Nanobody variants against a protease inhibitor I42 family protein

The target was a protease inhibitor I42 family protein: MRRFLCCCIAAFGLSPNCWADKVLTQLEHQKTVVLKPKESLTVKLPTNPSTGYLWFLESSDTQADTLQLTQDWKFIPRDKNQRQPIGDTTWRFTAKQAGEVTLRFIYRKPWQGPEIEPLDIREYRLVVSEQG

The starting nanobody, numbered sequentially along its chain, was: EVQLVESGGGLVQPGGSLRLSCAASGFTDDKYAIGWFRQAPGQEREFVALIDWIFGLADYSDSAKGRFTISRDNAKNTVYLQMNSLKPEDTGVYFCAANSIRRGGRKPEAYAYWGQGTQVTVSS

Predicted complex (target, then binder):
């Protein structure tokens, strides 16, 4: 009869799939995140394209056997009815073999030369670890 | 296959205007930018302007800024370069080019697809 915590009790059948991916936002900058092999990871970074700045994953395939990019960037607007929406730029990855990877995302204008300093940087240290 | 076809070049007097068109076809998604480059005889290709397809964001070379406007018409899959206040120094073959906005830049080497070019001559 009391409906005060319907959504939070997921242990026994209320929401068996509440949690599909680990999600990293700007708040996890410089944190270490542990993944198991085959676990999925989404990076979700707030973006206002009308400013001319976009997020880029720095091209680094130094640990391709450890972490696979499974969805390159996709912009998801928060309000699809807005003419110049703000939203989130997302990437999706799947952990593969044990190891470490640092993901580095830079916020810059896409058409400026390489000498342009990025406006912002987000880095994440990912550790893929066998459990078992 | 991706195809880019330029049109709208011609002969014009200094101070005049031209509008170039770049008709694009064959793209499998909308994650690209279209740029305009120009090449005078004996010179390397020079960046003029670009626009991305998704957001409509534009960039210009210093020589184009204030005189040229790049725009897109998504319904026609066409990018336009409106060129005003033309100078003899603007003479050259104008090419449209395409690449992903992630590799978009001012260097011709970053572009995977190119049109055939359209001649622009600014002369009295």
């Amino acid at each position: 009869m009391r409906r005060f915590l319907c959504c939070c009790i997921a242990a026994f059948g209320l929401s068996p799939n509440c949690w599909a991916d680990k999600v990293l936002t700007q708040l996890e900058h410089q944190k270490t995140v542990v993944l198991k092999p085959k676990e999925s990871l989404t990076v979700k970074l707030p973006t206002n394209p009308s400013t001319g700045y976009l997020w880029f994953l720095e091209s680094s395939d130094t640990q391709a056997d450890t972490l696979q990019l499974t969805q390159d960037w996709k912009f998801i607007p928060r309000d699809k009815n807005q003419r110049q929406p703000i939203g989130d730029t997302t990437w999706r990855f799947t952990a593969k073999q044990a190891g470490e990877v640092t993901l580095r995302f830079i916020y810059r204008k896409p058409w400026q030369g390489p000498e342009i300093e990025p406006l912002d940087i987000r880095e994440y240290r990912l550790v893929v670890s066998e459990q078992g | 296959e991706v195809q880019l076809v330029e049109s709208g070049g011609g002969l014009v007097q200094p101070g005049g205007s031209l509008r170039l068109s770049c008709a694009a076809s064959g793209f499998t998604d909308d994650k690209y930018a279209i740029g305009w480059f120009r090449q005078a005889p004996g010179q390397e290709r020079e960046f003029v302007a670009l626009i991305d397809w998704i957001f409509g964001l534009a960039d210009y070379s210093d020589s184009a800024k204030g005189r040229f406007t790049i725009s897109r018409d998504n319904a026609k899959n066409t990018v336009y370069l409106q060129m005003n206040s033309l100078k003899p120094e603007d003479t050259g073959v104008y090419f449209c080019a395409a690449n992903s906005i992630r590799r978009g830049g001012r260097k011709p080497e970053a572009y995977a697809y190119w049109g055939q070019g359209t001649q622009v001559t600014v002369s009295s």

Every structure and binding outcome here came from prediction, not measurement.

With binder Phe55 changed to Arg, predicted binding fell below that of the starting design. In CDR2, Phe55 had rested against target Pro49, Leu54, Trp73 and Phe75. The mutant could not be placed reliably on the target, probably because a charged side chain suited this hydrophobic patch poorly.

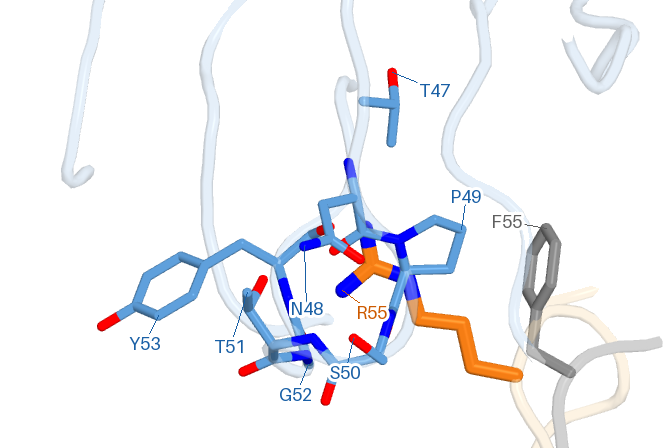
Phe55 to Arg, overlaid on the earlier pose, with the old side chain gray, the new one orange and target residues, including Pro49 and Tyr53, blue. Each close-up shows one of several predicted models, with close polar atoms joined by dashes; some don't hold up in repeat predictions, and the text doesn't count them.

The mutant combining Arg102 to Leu and Gly104 to Tyr looked level with the start in the predictions and was not kept. In CDR3, Leu102 preserved the packing against target Phe56 and Trp73 but lost the salt bridge to Asp72, while Tyr104 leaned on target Pro110. Either these differences mattered little or they offset each other.

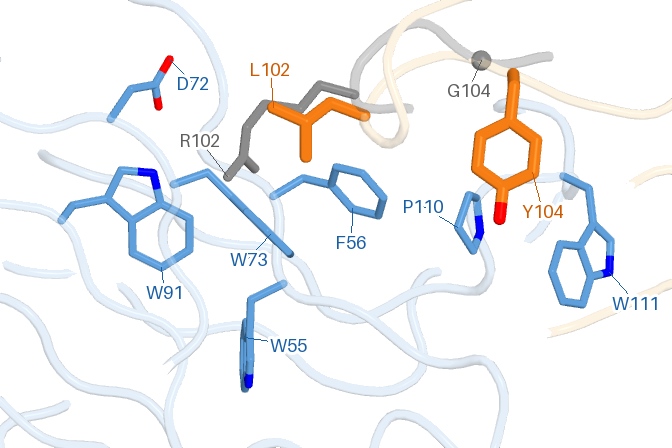
Arg102 to Leu and Gly104 to Tyr, with target Phe56, Asp72, Trp73 and Pro110.

With Ile54 to Leu and Phe55 to Leu, the modelled association was weaker than at the start. Both original residues had touched target Trp73, and no dependable pose emerged without them. Since leucine is also hydrophobic, shape or aromatic character presumably mattered at one or both positions.

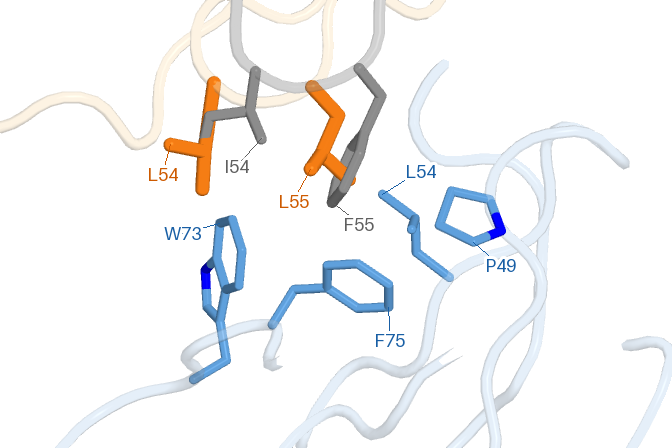
Ile54 to Leu and Phe55 to Leu, with target Pro49, Leu54, Trp73 and Phe75.

The mutant pairing Lys31 to Trp with Phe55 to Leu underperformed the start in predicted binding. Lys31, in CDR1, had lain against target Trp73 and hydrogen-bonded to its backbone. The new pose was uncertain, and either change could have been responsible.

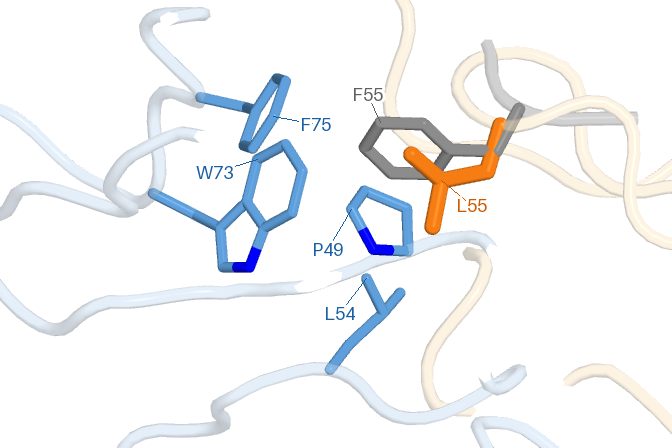
Phe55 to Leu, with target Pro49, Leu54, Trp73 and Phe75.

Changing Leu57 to Asp and Gly105 to Tyr looked like a step backward in the predictions. Leu57 had contacted target Pro49, Gly52 and Trp111, whereas Gly105 had no lasting partner. Burying a carboxylate among those nonpolar groups may have been costly, but the mutant had no trustworthy pose and neither change was tested alone.

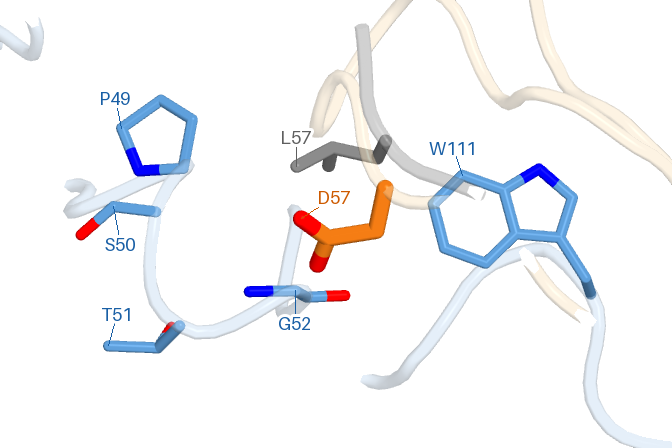
Leu57 to Asp, overlaid on the earlier pose, with target Pro49, Gly52 and Trp111.

With Ala33 to Ile and Ile101 to Tyr, computed binding was stronger than at the start, and this became the best design so far. Ile101 had reached only target Trp73, but the larger tyrosine also covered the strand residues Leu54 and Phe56. Ile33 grazed target Pro110. Nearby, binder Arg103 gained contact with target Pro114, and binder Arg102 left Phe56. Broader hydrophobic coverage plausibly helped, though the credit belonged to the pair.

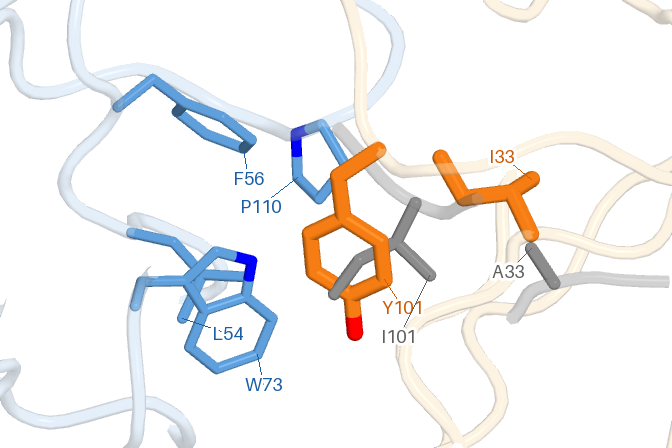
Ala33 to Ile and Ile101 to Tyr, with target Leu54, Phe56, Trp73 and Pro110.

The Arg102 to Glu mutant matched the best design so far in predicted binding and was set aside. Arg102 by now only brushed target Arg108 and Pro110. Glutamate settled against target Phe56, while binder Arg103 lost its contact with Pro114. The tolerated reversal suggested that a positive charge was unnecessary here.

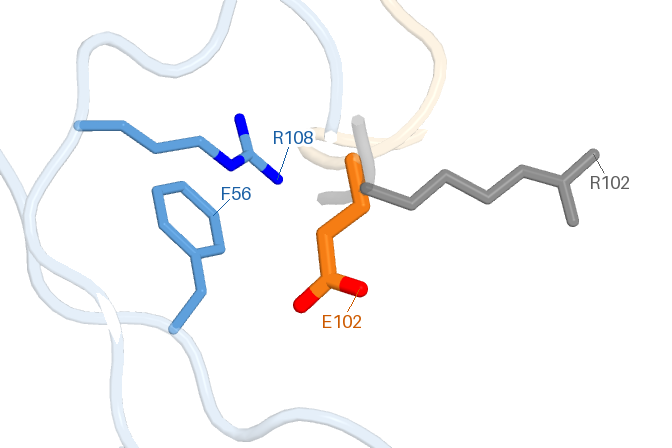
Arg102 to Glu, with target Phe56 and Arg108.

The Gly104 to Arg mutant emerged as a predicted improvement and was carried forward. Glycine had offered a backbone hydrogen bond to target Gln112. Arginine lay along target Arg108, Gly113 and Pro114 and hydrogen-bonded to the backbone of Gln112 and Gly113. Binder Arg106 also gained packing with target Trp111, as Arg103 gave up Pro114. Arginine's reach and hydrogen-bond donors apparently outweighed any repulsion from target Arg108.

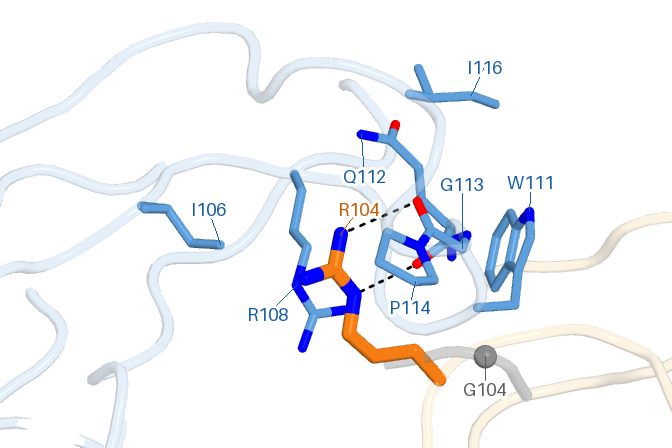
Gly104 to Arg, with target Arg108, Gln112, Gly113 and Pro114.

With Leu50 to Asn and Arg104 to Leu, modelled binding was far weaker than in the best design so far, and no reliable pose was found. One change put a polar group where Leu50 had met target Trp111. The other removed a side chain able to hydrogen-bond to the target's loop backbone. Both losses could have contributed.

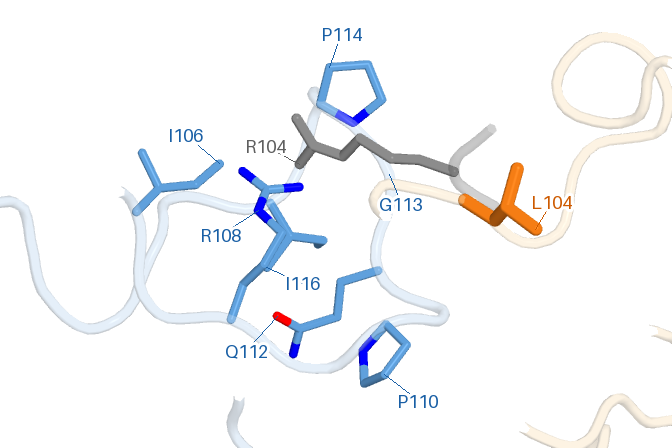
Arg104 to Leu, with target Arg108, Gln112, Gly113 and Pro114.

The Tyr101 to Phe mutant trailed the best design so far in predicted binding. Phenylalanine kept the contacts with target Phe56 and Trp73 and added Leu54 and Pro110, and a backbone hydrogen bond formed between binder Arg102 and target Arg108. The contacts thus did not explain why removing the hydroxyl was unfavorable.

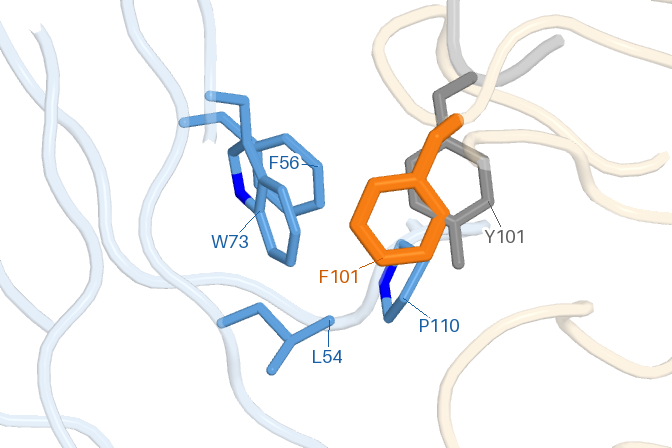
Tyr101 to Phe, with target Leu54, Phe56, Trp73 and Pro110.

Changing Ala58 to Leu and Gly105 to Ser looked like a large setback in the predictions. Ala58 had only skimmed target Trp111, but Gly105 had come to share a backbone hydrogen bond with it. Glycine permits backbone angles that serine disfavors, so the loop may have been distorted, although the pose was unresolved and Leu58 could also have been at fault.

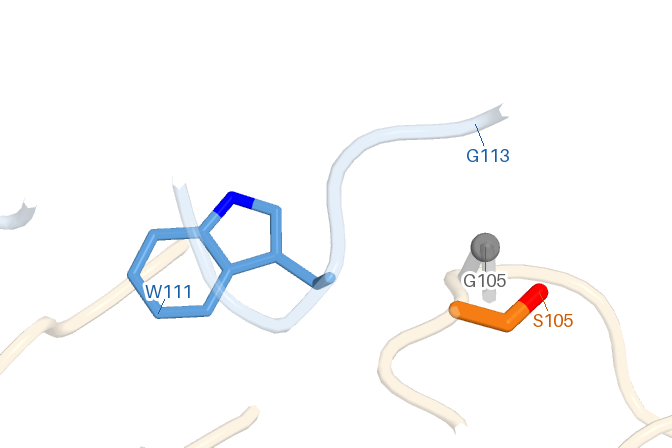
Gly105 to Ser, overlaid on the earlier pose, with target Trp111 and Gly113.

With Ala58 to Tyr and Arg102 to Glu, the computed association was stronger than in the best design so far, and both changes were kept. Position 58 still made only glancing contact with target Trp111, and position 102 had no consistent partner before or after, leaving the gain unexplained.

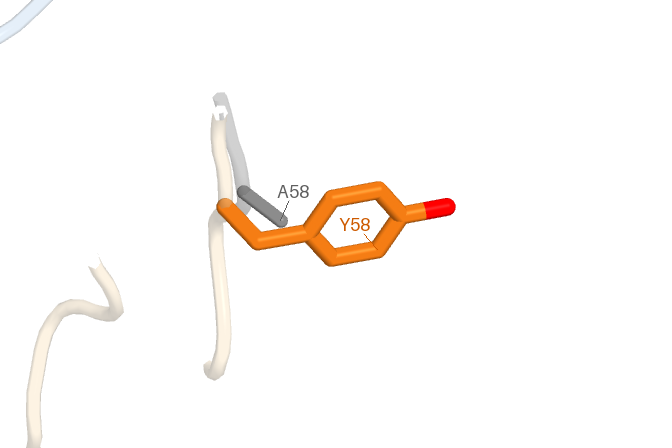
Ala58 to Tyr, with no target residue near enough to be drawn.

The mutant with Asp52 to Thr and Tyr101 to Ile outperformed the best design so far in predicted binding and replaced it. Thr52 met target Pro110, whereas aspartate had made no stable contact. Ile101, the starting residue restored, held target Phe56 and Pro110 but released Trp73. Binder Glu102 now lay against Phe56, hydrogen-bonded to Trp73 and made a backbone hydrogen bond to target Arg108. The smaller residue at 101 may have made room for it, though the two changes were not separated.

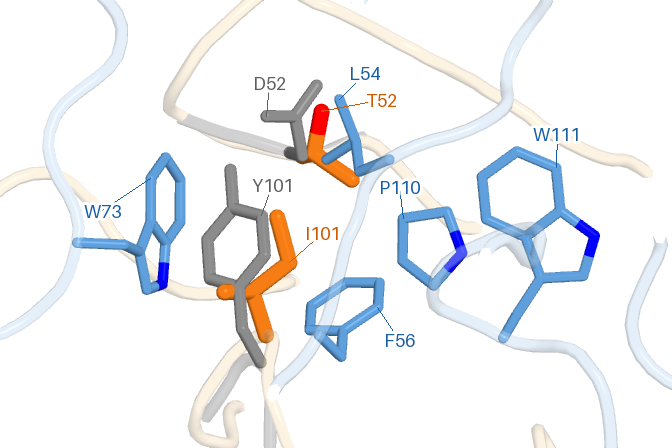
Asp52 to Thr and Tyr101 to Ile, with target Phe56, Trp73 and Pro110.

Changing Lys31 to Phe and Arg106 to Ile amounted to a long step backward in the predictions. Phe31 touched target Trp73 and Lys74 but lacked lysine's hydrogen bond to the Trp73 backbone, and binder Glu102 also lost its bond to Trp73. Ile106 sat against target Trp111, which arginine had only grazed. The added packing seemingly could not make up for the lost polar contacts.

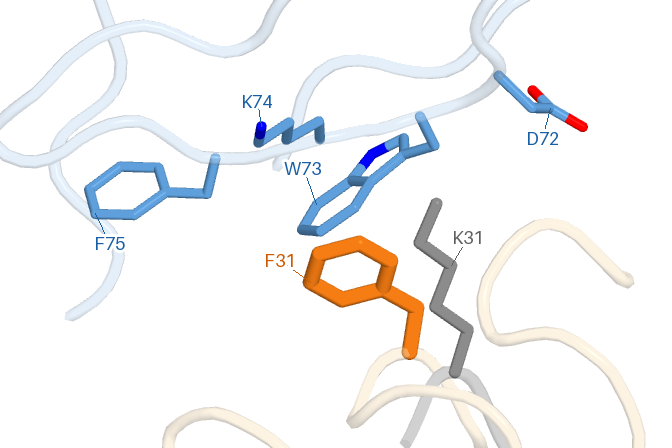
Lys31 to Phe, with target Asp72, Trp73, Lys74 and Phe75.

With Phe55 to Ile, modelled binding was much weaker than in the best design so far. Isoleucine reached the same target residues, Pro49, Leu54, Trp73 and Phe75, yet the hydrogen bond between binder Glu102 and Trp73 disappeared. A flat ring probably filled this patch, and supported Trp73, better than a branched chain could.

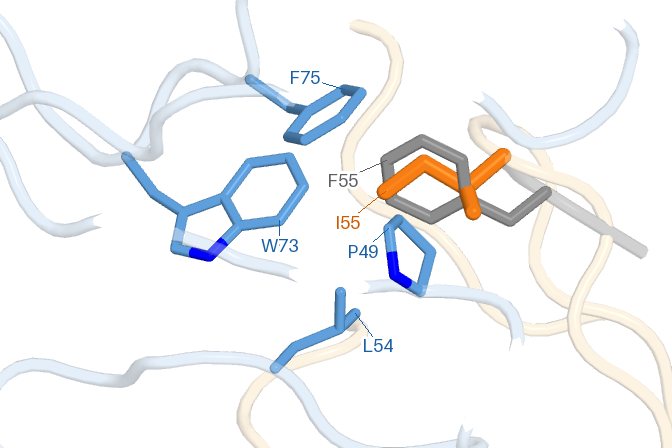
Phe55 to Ile, with target Pro49, Leu54, Trp73 and Phe75.

The best design overall carried Ala33 to Ile, Asp52 to Thr, Ala58 to Tyr, Arg102 to Glu and Gly104 to Arg. It had a confidently modelled interface and was predicted to bind far better than the start. Its sequence was: EVQLVESGGGLVQPGGSLRLSCAASGFTDDKYIIGWFRQAPGQEREFVALITWIFGLYDYSDSAKGRFTISRDNAKNTVYLQMNSLKPEDTGVYFCAANSIERRGRKPEAYAYWGQGTQVTVSS

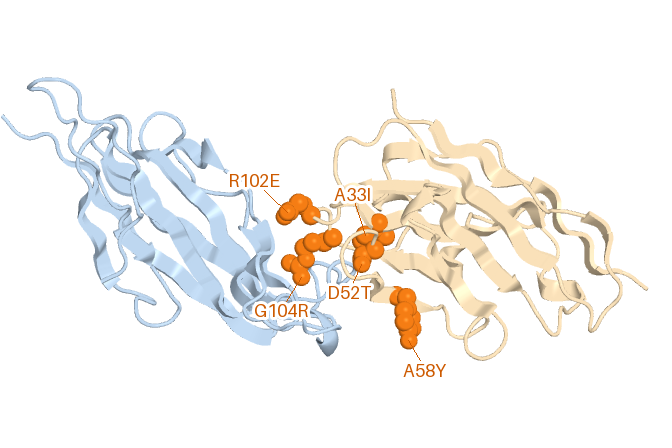
The final complex, with the target pale blue, the binder pale orange and side chains that differ from the start as orange spheres.

The predictions favored a binder that engaged both target Trp73 and the loop around Trp111. Near Trp73, they preferred aromatic Phe55 beside hydrophobic Ile54, with Lys31 and Glu102 supplying hydrogen bonds. Around target Pro110 and Trp111, the favored design packed Leu50, Thr52, Leu57 and Ile101, while Asp59 and the Gly105 backbone hydrogen-bonded to Trp111. Binder position 104 was best served by arginine, a long donor that reached the target's loop backbone. The choices at 101 and 102 appeared to depend on their neighbors.

The clearest thing to avoid was a charged or aliphatic replacement for Phe55. Paired changes also argued, less directly, against polar residues at 50 and 57, aromatic residues at 31 and giving up glycine at 105. Extra contacts alone did not ensure better predicted binding, which tended to favor well-shaped hydrophobic packing with the surrounding hydrogen bonds intact.